# Side-chain swaps in an antibody against a Roseateles glutaredoxin domain-containing protein

Target, a glutaredoxin domain-containing protein from Roseateles: MDKTKGRSAKQFWPLLLIVLGVWSLSQAASWWLARSQAQTLRELAKPGDIRMISSTTCVFCEKARRWMTAQAVPFQECFIETDAACMSEYQARGARGTPTMVVRGQTQLGFDKQRVAQALKL

Starting antibody Fv, numbered sequentially along each chain: VH: QVQLVQSGAEVKKPGASVKVSCKGSGYIFTTSYIHWVRQAPGQRLEWIGEIFPRVRKTRYNQKFKGRVTLTVDISASTAYMELSSLRSEDTAVYYCARLHGSDDGVGIWGQGTLVTVSS VL: DVVMTQSPLSLPVTPGEPASISCRSSQSLVDSDGDTSLNWYLQKPGQSPQLLIYGVSNRASGVPDRFSGSGSGTDFTLKISRVEAEDVGVYYCMQSLHDPETFGQGTKVEIK

Modelled complex:
């Protein structure tokens, strides 16, 4: 089986290096992006920049609140069941579900760390 | 100015209960977690539990579950910690705290309340 | 429960000199998003604790830049580049990733 010998030694080595290089760069990029989201929000967000329109029964609102609190990301929260101005704003922004994020005036359905960060960069 | 002001020192006998108050001011009370932490003489700080006032959702350290109750009076901006079936080992300074920052950027602790349990 | 171990427990310092406090956790404090939940608090004499450092290395508002935090995984360090008289007190590390939240024993920093 002499053809496997020639193919495995010289042809396979450059492909291995390319695959390992691409895989390594992909892992580094993923790690860097994940680390930068919490730091990005802390560095860019000022008081009043991030507002969350919440409901008292909203599980995703609780998850967002816990994360932003633990990471010291400044945010404001209002509850549509107990605050008439909050309900009025929720309706004006489309009433598409909670949480509704308001990031420097931009409406976002749901809490997405990357989407919040992108709005803060604008 | 953000403040947490606690009720005064208490002396209790074993088997009694104590209820410590914690009044918050200078921030939005209903949407900030209030934590309770204690420190017995010569011991480390020990987390008791937390409450989120808007929905009155609590989380307790398993060590205290069954003996501690966290409540709030939203109209008075006041949190309460009640500890029952007191033992001499419960002699400690009890703190209410905002352990993490929020939109005001400051982690604030109350002044502490000494609870002494002795016969 | 996650055990937090501080070293040293007592740290006498000369004003103007650096100080370093170690904190070690019995489990990793890194969450699934790669964020680390390790805070430092300072309790000055006769006062309540105050937040000093959050997320390992971020200074709380109003904290002087002579304070710095570092570390990863299970090993963490608080450094004071030049100790001042107002820095005396007890320093605590705390983890908030694992239920329940747990604190270190405290490190008493005092002027010698």
């Amino acid at each position: 089986m002499d053809k496997t010998k020639g193919r495995s030694a010289k042809q396979f080595w450059p492909l291995l290096l390319i695959v390992l290089g691409v895989w390594s760069l992909s892992q580094a990029a993923s790690w860097w992006l994940a680390r930068s989201q919490a730091q990005t929000l802390r560095e860019l967000a000022k008081p009043g920049d991030i507002r969350m329109i919440s409901s008292t029964t909203c599980v995703f609102c609780e998850k967002a609140r816990r994360w932003m609190t633990a990471q010291a990301v400044p945010f404001q929260e209002c509850f549509i069941e107990t605050d008439a101005a909050c309900m009025s704003e929720y309706q004006a922004r489309g009433a598409r579900g909670t949480p509704t994020m308001v990031v420097r005036g931009q409406t976002q359905l749901g809490f997405d760390k990357q989407r919040v960060a992108q709005a803060l960069k604008l | 100015q953000v403040q947490l002001v606690q009720s005064g020192a208490e002396v209790k006998k074993p088997g009694a209960s104590v209820k410590v108050s914690c009044k918050g001011s200078g921030y939005i009370f209903t949407t900030s977690y209030i934590h309770w932490v204690r420190q017995a003489p010569g011991q480390r700080l020990e987390w008791i539990g937390e409450i989120f006032p808007r929905v009155r959702k609590t989380r307790y350290n398993q060590k205290f579950k069954g003996r501690v109750t966290l409540t709030v009076d939203i109209s008075a901006s006041t949190a309460y910690m009640e500890l029952s079936s007191l033992r001499s080992e419960d002699t400690a300074v009890y703190y209410c705290a905002r352990l993490h920052g929020s939109d005001d950027g400051v982690g604030i602790w109350g002044q502490g309340t000494l609870v002494t349990v002795s016969s | 429960d996650v055990v937090m171990t501080q070293s040293p427990l007592s740290l006498p310092v000369t004003p103007g000199e650096p100080a370093s406090i170690s904190c070690r956790s019995s489990q990793s404090l890194v969450d699934s998003d790669g964020d680390t939940s390790l805070n430092w608090y300072l309790q000055k004499p006769g006062q309540s604790p105050q937040l000093l450092i959050y997320g390992v290395s971020n200074r709380a508002s109003g904290v002087p830049d002579r304070f710095s935090g570092s570390g990863s995984g299970t090993d963490f360090t608080l450094k004071i580049s030049r100790v001042e008289a107002e820095d005396v007190g007890v320093y605590y590390c705390m983890q908030s990733l694992h239920d329940p939240e747990t604190f270190g024993q405290g490190t008493k920093v005092e002027i010698k």

All structures and outcomes here are computed predictions, and none has been confirmed by experiment.

## 1. Heavy-chain F52->E

Heavy-chain F52, in CDR-H2, rests against target R65 and F79. What does glutamate do in its place?

Result: Predicted affinity decreases sharply, and the starting design remains the running best. The variant cannot be placed reliably on the target. A possible charge pair with R65 apparently cannot replace the ring's broad contact surface.

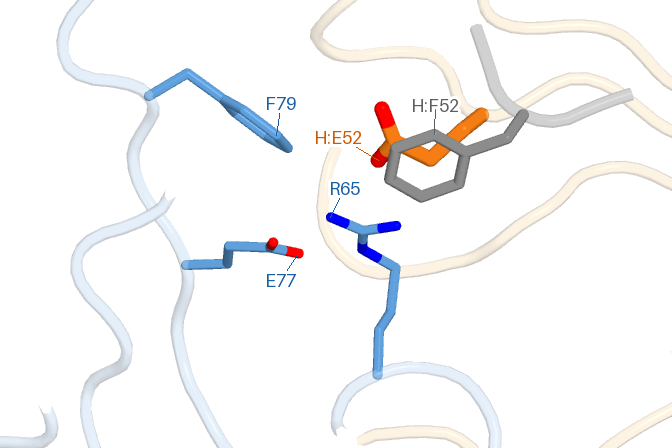
Heavy-chain F52->E near target R65, E77 and F79, with the old side chain gray, the new one orange and target residues blue. In every panel, a dashed line is a polar contact in that particular model; only those that persist from model to model count as bonds in the text.

## 2. Heavy-chain I34->M

Heavy-chain I34, in CDR-H1, has no consistent contact with the target. Does a swap to methionine matter?

Result: The variant is predicted to bind more tightly and becomes the running best. M34 makes no consistent contact either, so contacts do not explain the gain. It may help position neighboring heavy-chain Y33.

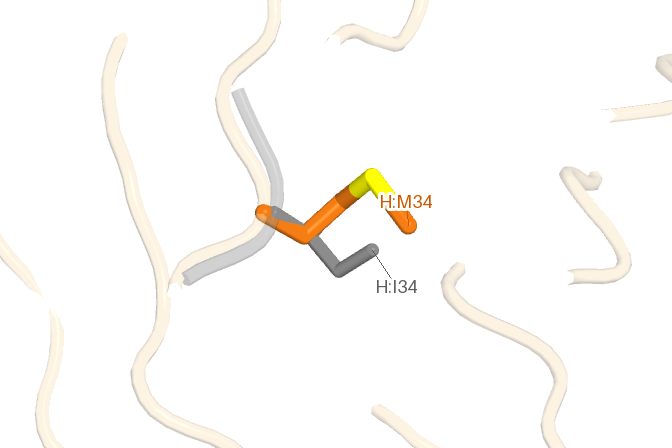
Heavy-chain I34->M, with no target residue close enough to draw.

## 3. Heavy-chain F52->V

Can valine, smaller but still hydrophobic, stand in for heavy-chain F52 against target R65 and F79?

Result: Predicted affinity decreases greatly, and no dependable binding arrangement emerges. Hydrophobicity alone seems insufficient, as valine lacks the ring's reach and flat face.

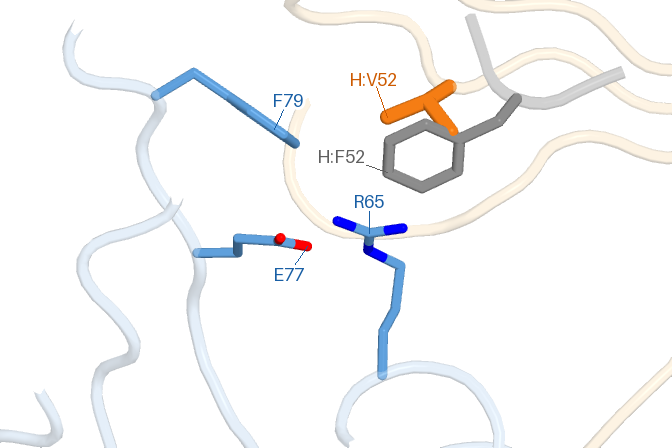
Heavy-chain F52->V beside target R65, E77 and F79.

## 4. Heavy-chain F52->S

What happens when small, polar serine replaces heavy-chain F52, which lies against target R65 and F79?

Result: The antibody is predicted to bind far more weakly, and its placement is uncertain. Glutamate, valine and serine differ widely, so their shared outcome points to the missing aromatic ring.

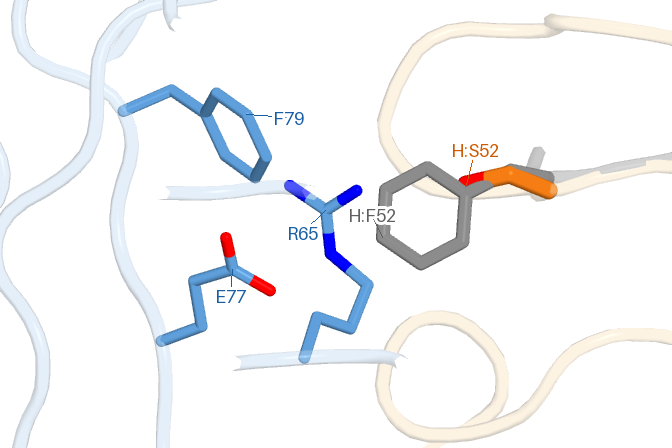
Heavy-chain F52->S, laid onto the earlier design's pose, with target R65, E77 and F79.

## 5. Heavy-chain Y33->D

Heavy-chain Y33, in CDR-H1, lies along target R65 and R66. How does aspartate fare beside these arginines?

Result: Predicted affinity decreases steeply, leaving the complex too uncertain to assign contacts. Tyrosine's ring can lie flat against arginine, an interaction that a short acid probably cannot replace despite its complementary charge.

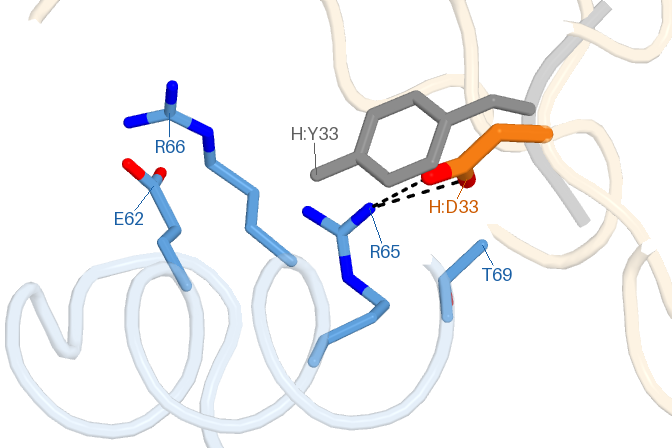
Heavy-chain Y33->D among target E62, R65, R66 and T69.

## 6. Heavy-chain D103->I

In the running best, heavy-chain D103 of CDR-H3 makes no lasting target contact. What does isoleucine change?

Result: Predicted affinity is about the same, and D103 stays. I103 touches target P74, but this hydrophobic contact seems to bring little net benefit.

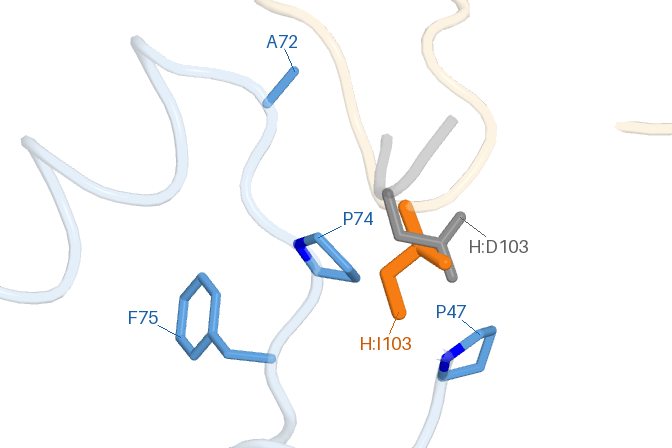
Heavy-chain D103->I near target P47, A72, P74 and F75.

## 7. Heavy-chain Y33->E

Glutamate reaches farther than aspartate. Can it take over from heavy-chain Y33 against target R65 and R66?

Result: This variant is predicted to bind much more weakly and has no reliable placement. Neither acid substitutes for tyrosine, suggesting that aromatic surface matters more here than opposite charge.

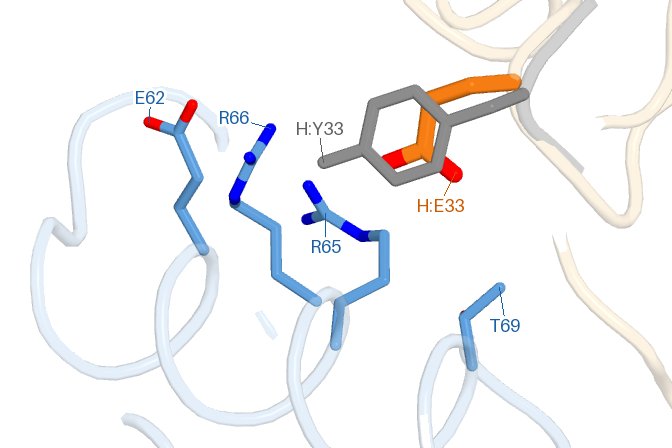
Heavy-chain Y33->E with target E62, R65, R66 and T69.

## 8. Heavy-chain T31->I

Heavy-chain T31, in CDR-H1, only grazes target E77 and F79. What follows from swapping in isoleucine?

Result: Predicted affinity decreases. I31 makes fuller contact with F79, which does not explain the loss. Threonine's smaller size or its hydroxyl may suit this spot better.

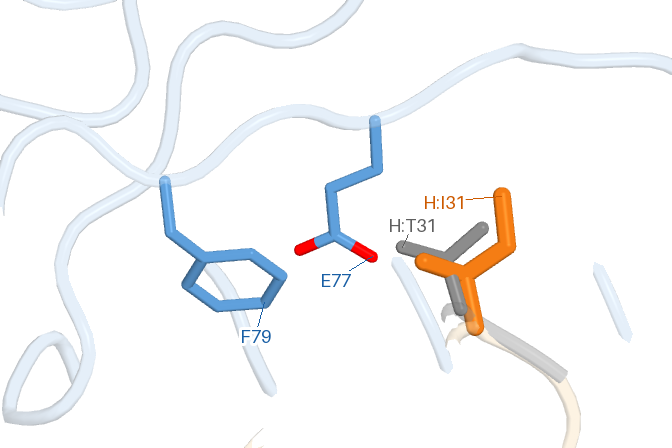
Heavy-chain T31->I next to target E77 and F79.

## 9. Heavy-chain R59->Y

Heavy-chain R59, in CDR-H2, sits near another positive charge, target R66. How does uncharged tyrosine compare?

Result: The design is predicted to bind more weakly. Y59 touches target E62 and hydrogen-bonds to it, so the contacts give no clear reason. Relieving an apparent repulsion need not help overall.

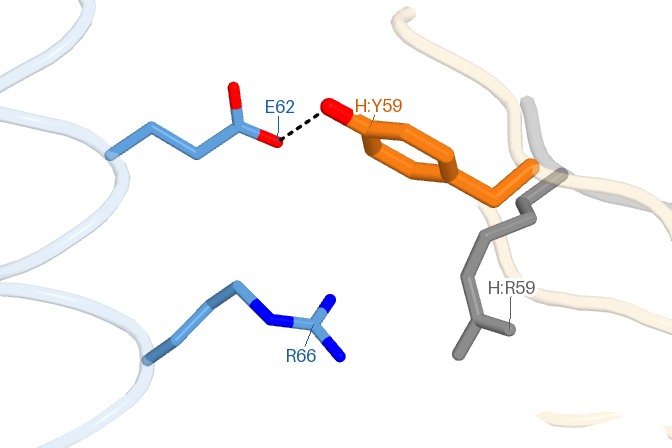
Heavy-chain R59->Y beside target E62 and R66.

## 10. Heavy-chain T31->E

What if glutamate replaces heavy-chain T31, which lightly brushes target E77 and F79?

Result: The swap decreases predicted affinity. E31 only skims target F75 and E77, while heavy-chain R54 gains a hydrogen bond to the E77 backbone. Repulsion from E77 may contribute, but isoleucine also loses here, so a preference for a compact residue fits both swaps.

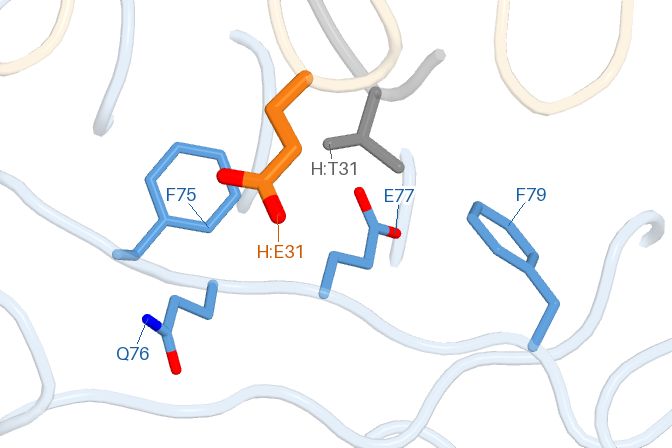
Heavy-chain T31->E near target F75, Q76, E77 and F79.

## 11. Heavy-chain D103->E

Heavy-chain D103 has no regular partner on the target. Does a longer acid make a difference?

Result: Predicted affinity is essentially unchanged, and the running best stands. E103 reaches target P74, and light-chain D35 gains contact with target W67. As with isoleucine, reaching P74 appears to count for little.

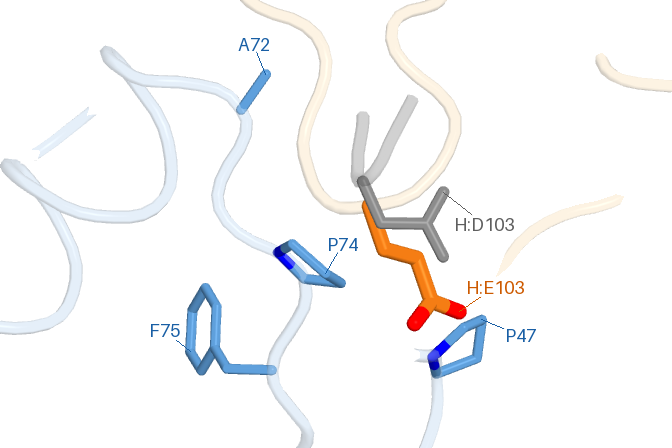
Heavy-chain D103->E with target P47, A72, P74 and F75.

## 12. Light-chain G34->F

Light-chain G34, in CDR-L1, makes glancing contact with target W31. What does adding a phenylalanine ring do?

Result: Predicted affinity decreases, although F34 settles against target S30 and W31. Glycine permits backbone angles that are costly for other residues, so loop strain may outweigh the added contact.

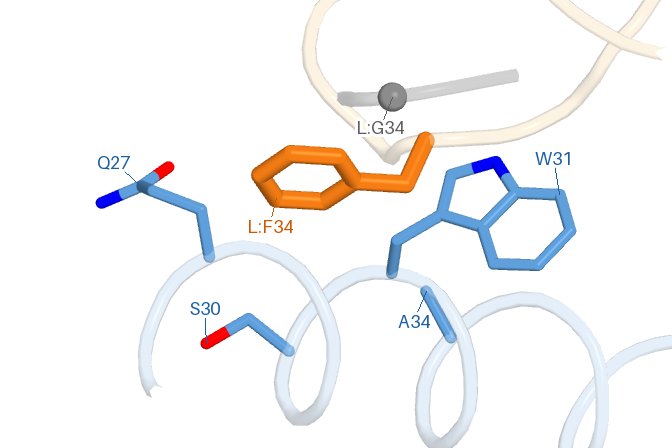
Light-chain G34->F near target Q27, S30, W31 and A34.

## 13. Heavy-chain E50->R

Heavy-chain E50, in CDR-H2, forms a salt bridge with target R66. What is the effect of reversing its charge?

Result: The variant is predicted to bind far more weakly. R50 puts a positive charge beside R66, heavy-chain R59 is no longer near that arginine, and light-chain D33 presses against target K113. Turning an attraction into a repulsion is the likely cause.

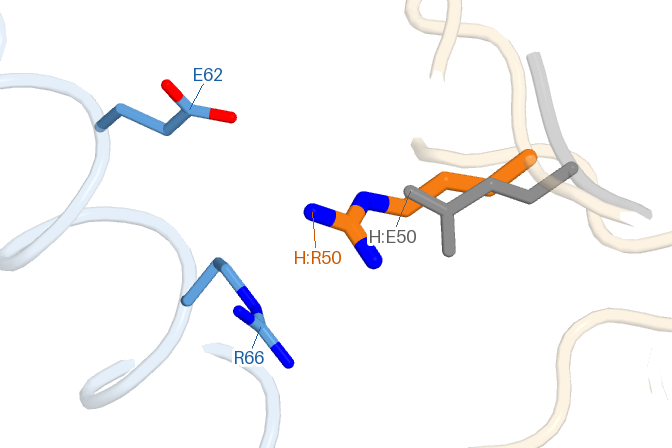
Heavy-chain E50->R beside target E62 and R66.

## 14. Heavy-chain V55->L

Heavy-chain V55, in CDR-H2, touches target T56 and F79. How does the longer leucine fare?

Result: Predicted affinity increases, and L55 joins heavy-chain M34 in the running best. Leucine meets the same target residues, and its extra carbon probably fills the space beside them more snugly.

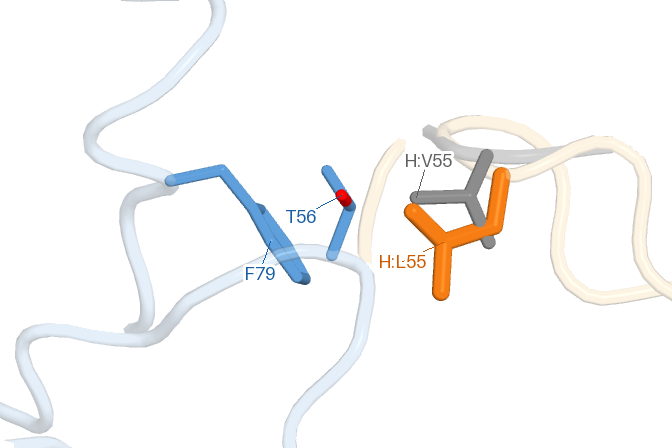
Heavy-chain V55->L with target T56 and F79.

## 15. Light-chain D33->Q

Light-chain D33, in CDR-L1, makes a salt bridge with target K113. Can neutral glutamine serve instead?

Result: The antibody is predicted to bind more weakly. Q33 lies against K113 and hydrogen-bonds to it, but this apparently does not repay the lost charge pairing.

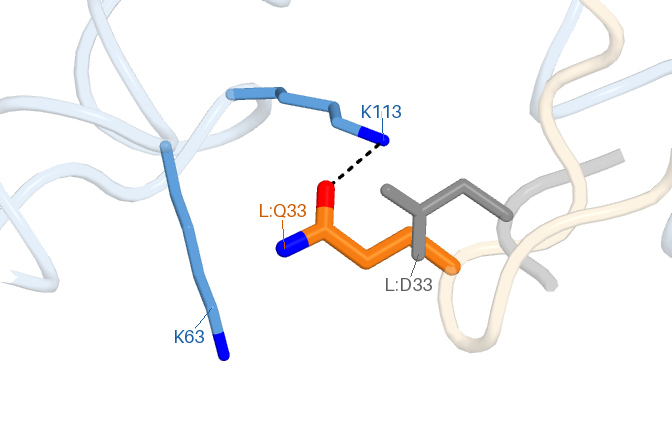
Light-chain D33->Q near target K63 and K113.

## 16. Light-chain D35->G

In the running best, light-chain D35 of CDR-L1 touches and hydrogen-bonds to target W67 and forms a salt bridge with target K113. What happens when glycine takes its place?

Result: Predicted affinity decreases. G35 merely grazes target Q71, and heavy-chain H100 loses contact with target A70. The aspartate may both supply polar contacts and steady the nearby interface.

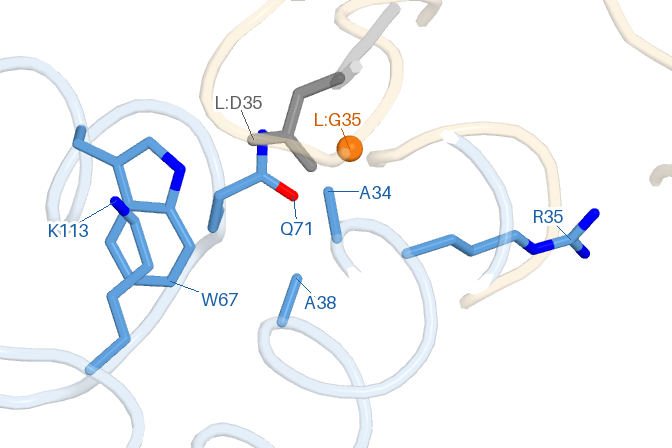
Light-chain D35->G among target residues including W67, Q71 and K113.

## 17. Light-chain S37->Y

Light-chain S37, in CDR-L1, does not consistently reach the target. What does a bulky tyrosine do here?

Result: The variant is predicted to bind more tightly and becomes the running best. Y37 rests on target A70, whose small side chain probably leaves room for a ring against the helix.

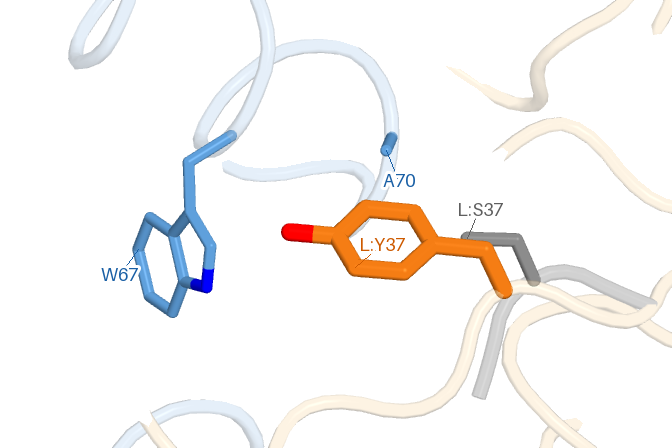
Light-chain S37->Y beside target W67 and A70.

## The best design overall

The best design carries heavy-chain I34->M, heavy-chain V55->L and light-chain S37->Y, and is predicted to bind far more tightly than the start.

Final sequence: VH: QVQLVQSGAEVKKPGASVKVSCKGSGYIFTTSYMHWVRQAPGQRLEWIGEIFPRLRKTRYNQKFKGRVTLTVDISASTAYMELSSLRSEDTAVYYCARLHGSDDGVGIWGQGTLVTVSS VL: DVVMTQSPLSLPVTPGEPASISCRSSQSLVDSDGDTYLNWYLQKPGQSPQLLIYGVSNRASGVPDRFSGSGSGTDFTLKISRVEAEDVGVYYCMQSLHDPETFGQGTKVEIK

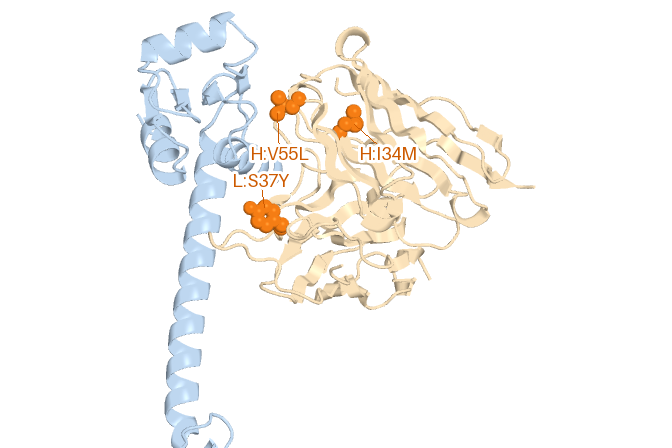
The whole final complex, with the target pale blue, the antibody pale orange and side chains that differ from the start as orange spheres.

## What this target wants from a binder

The predictions favor aromatic rings at heavy-chain 33 and 52, covering target R65, R66 and F79, and an acid at heavy-chain 50 to pair with R66. Swaps at these positions bring the largest predicted losses. Aspartates at light-chain 33 and 35 are favored opposite target K113, with D35 also engaging target W67.

Around this core, the predictions prefer leucine at heavy-chain 55 against target T56 and F79, tyrosine at light-chain 37 against target A70, and methionine at heavy-chain 34, probably for indirect support. Heavy-chain 103 accepts either acid or isoleucine.

They disfavor trading the core rings for acids or small residues, and placing a positive charge at heavy-chain 50. They also favor keeping heavy-chain T31, heavy-chain R59 and light-chain G34, where replacements make new contacts yet decrease predicted affinity.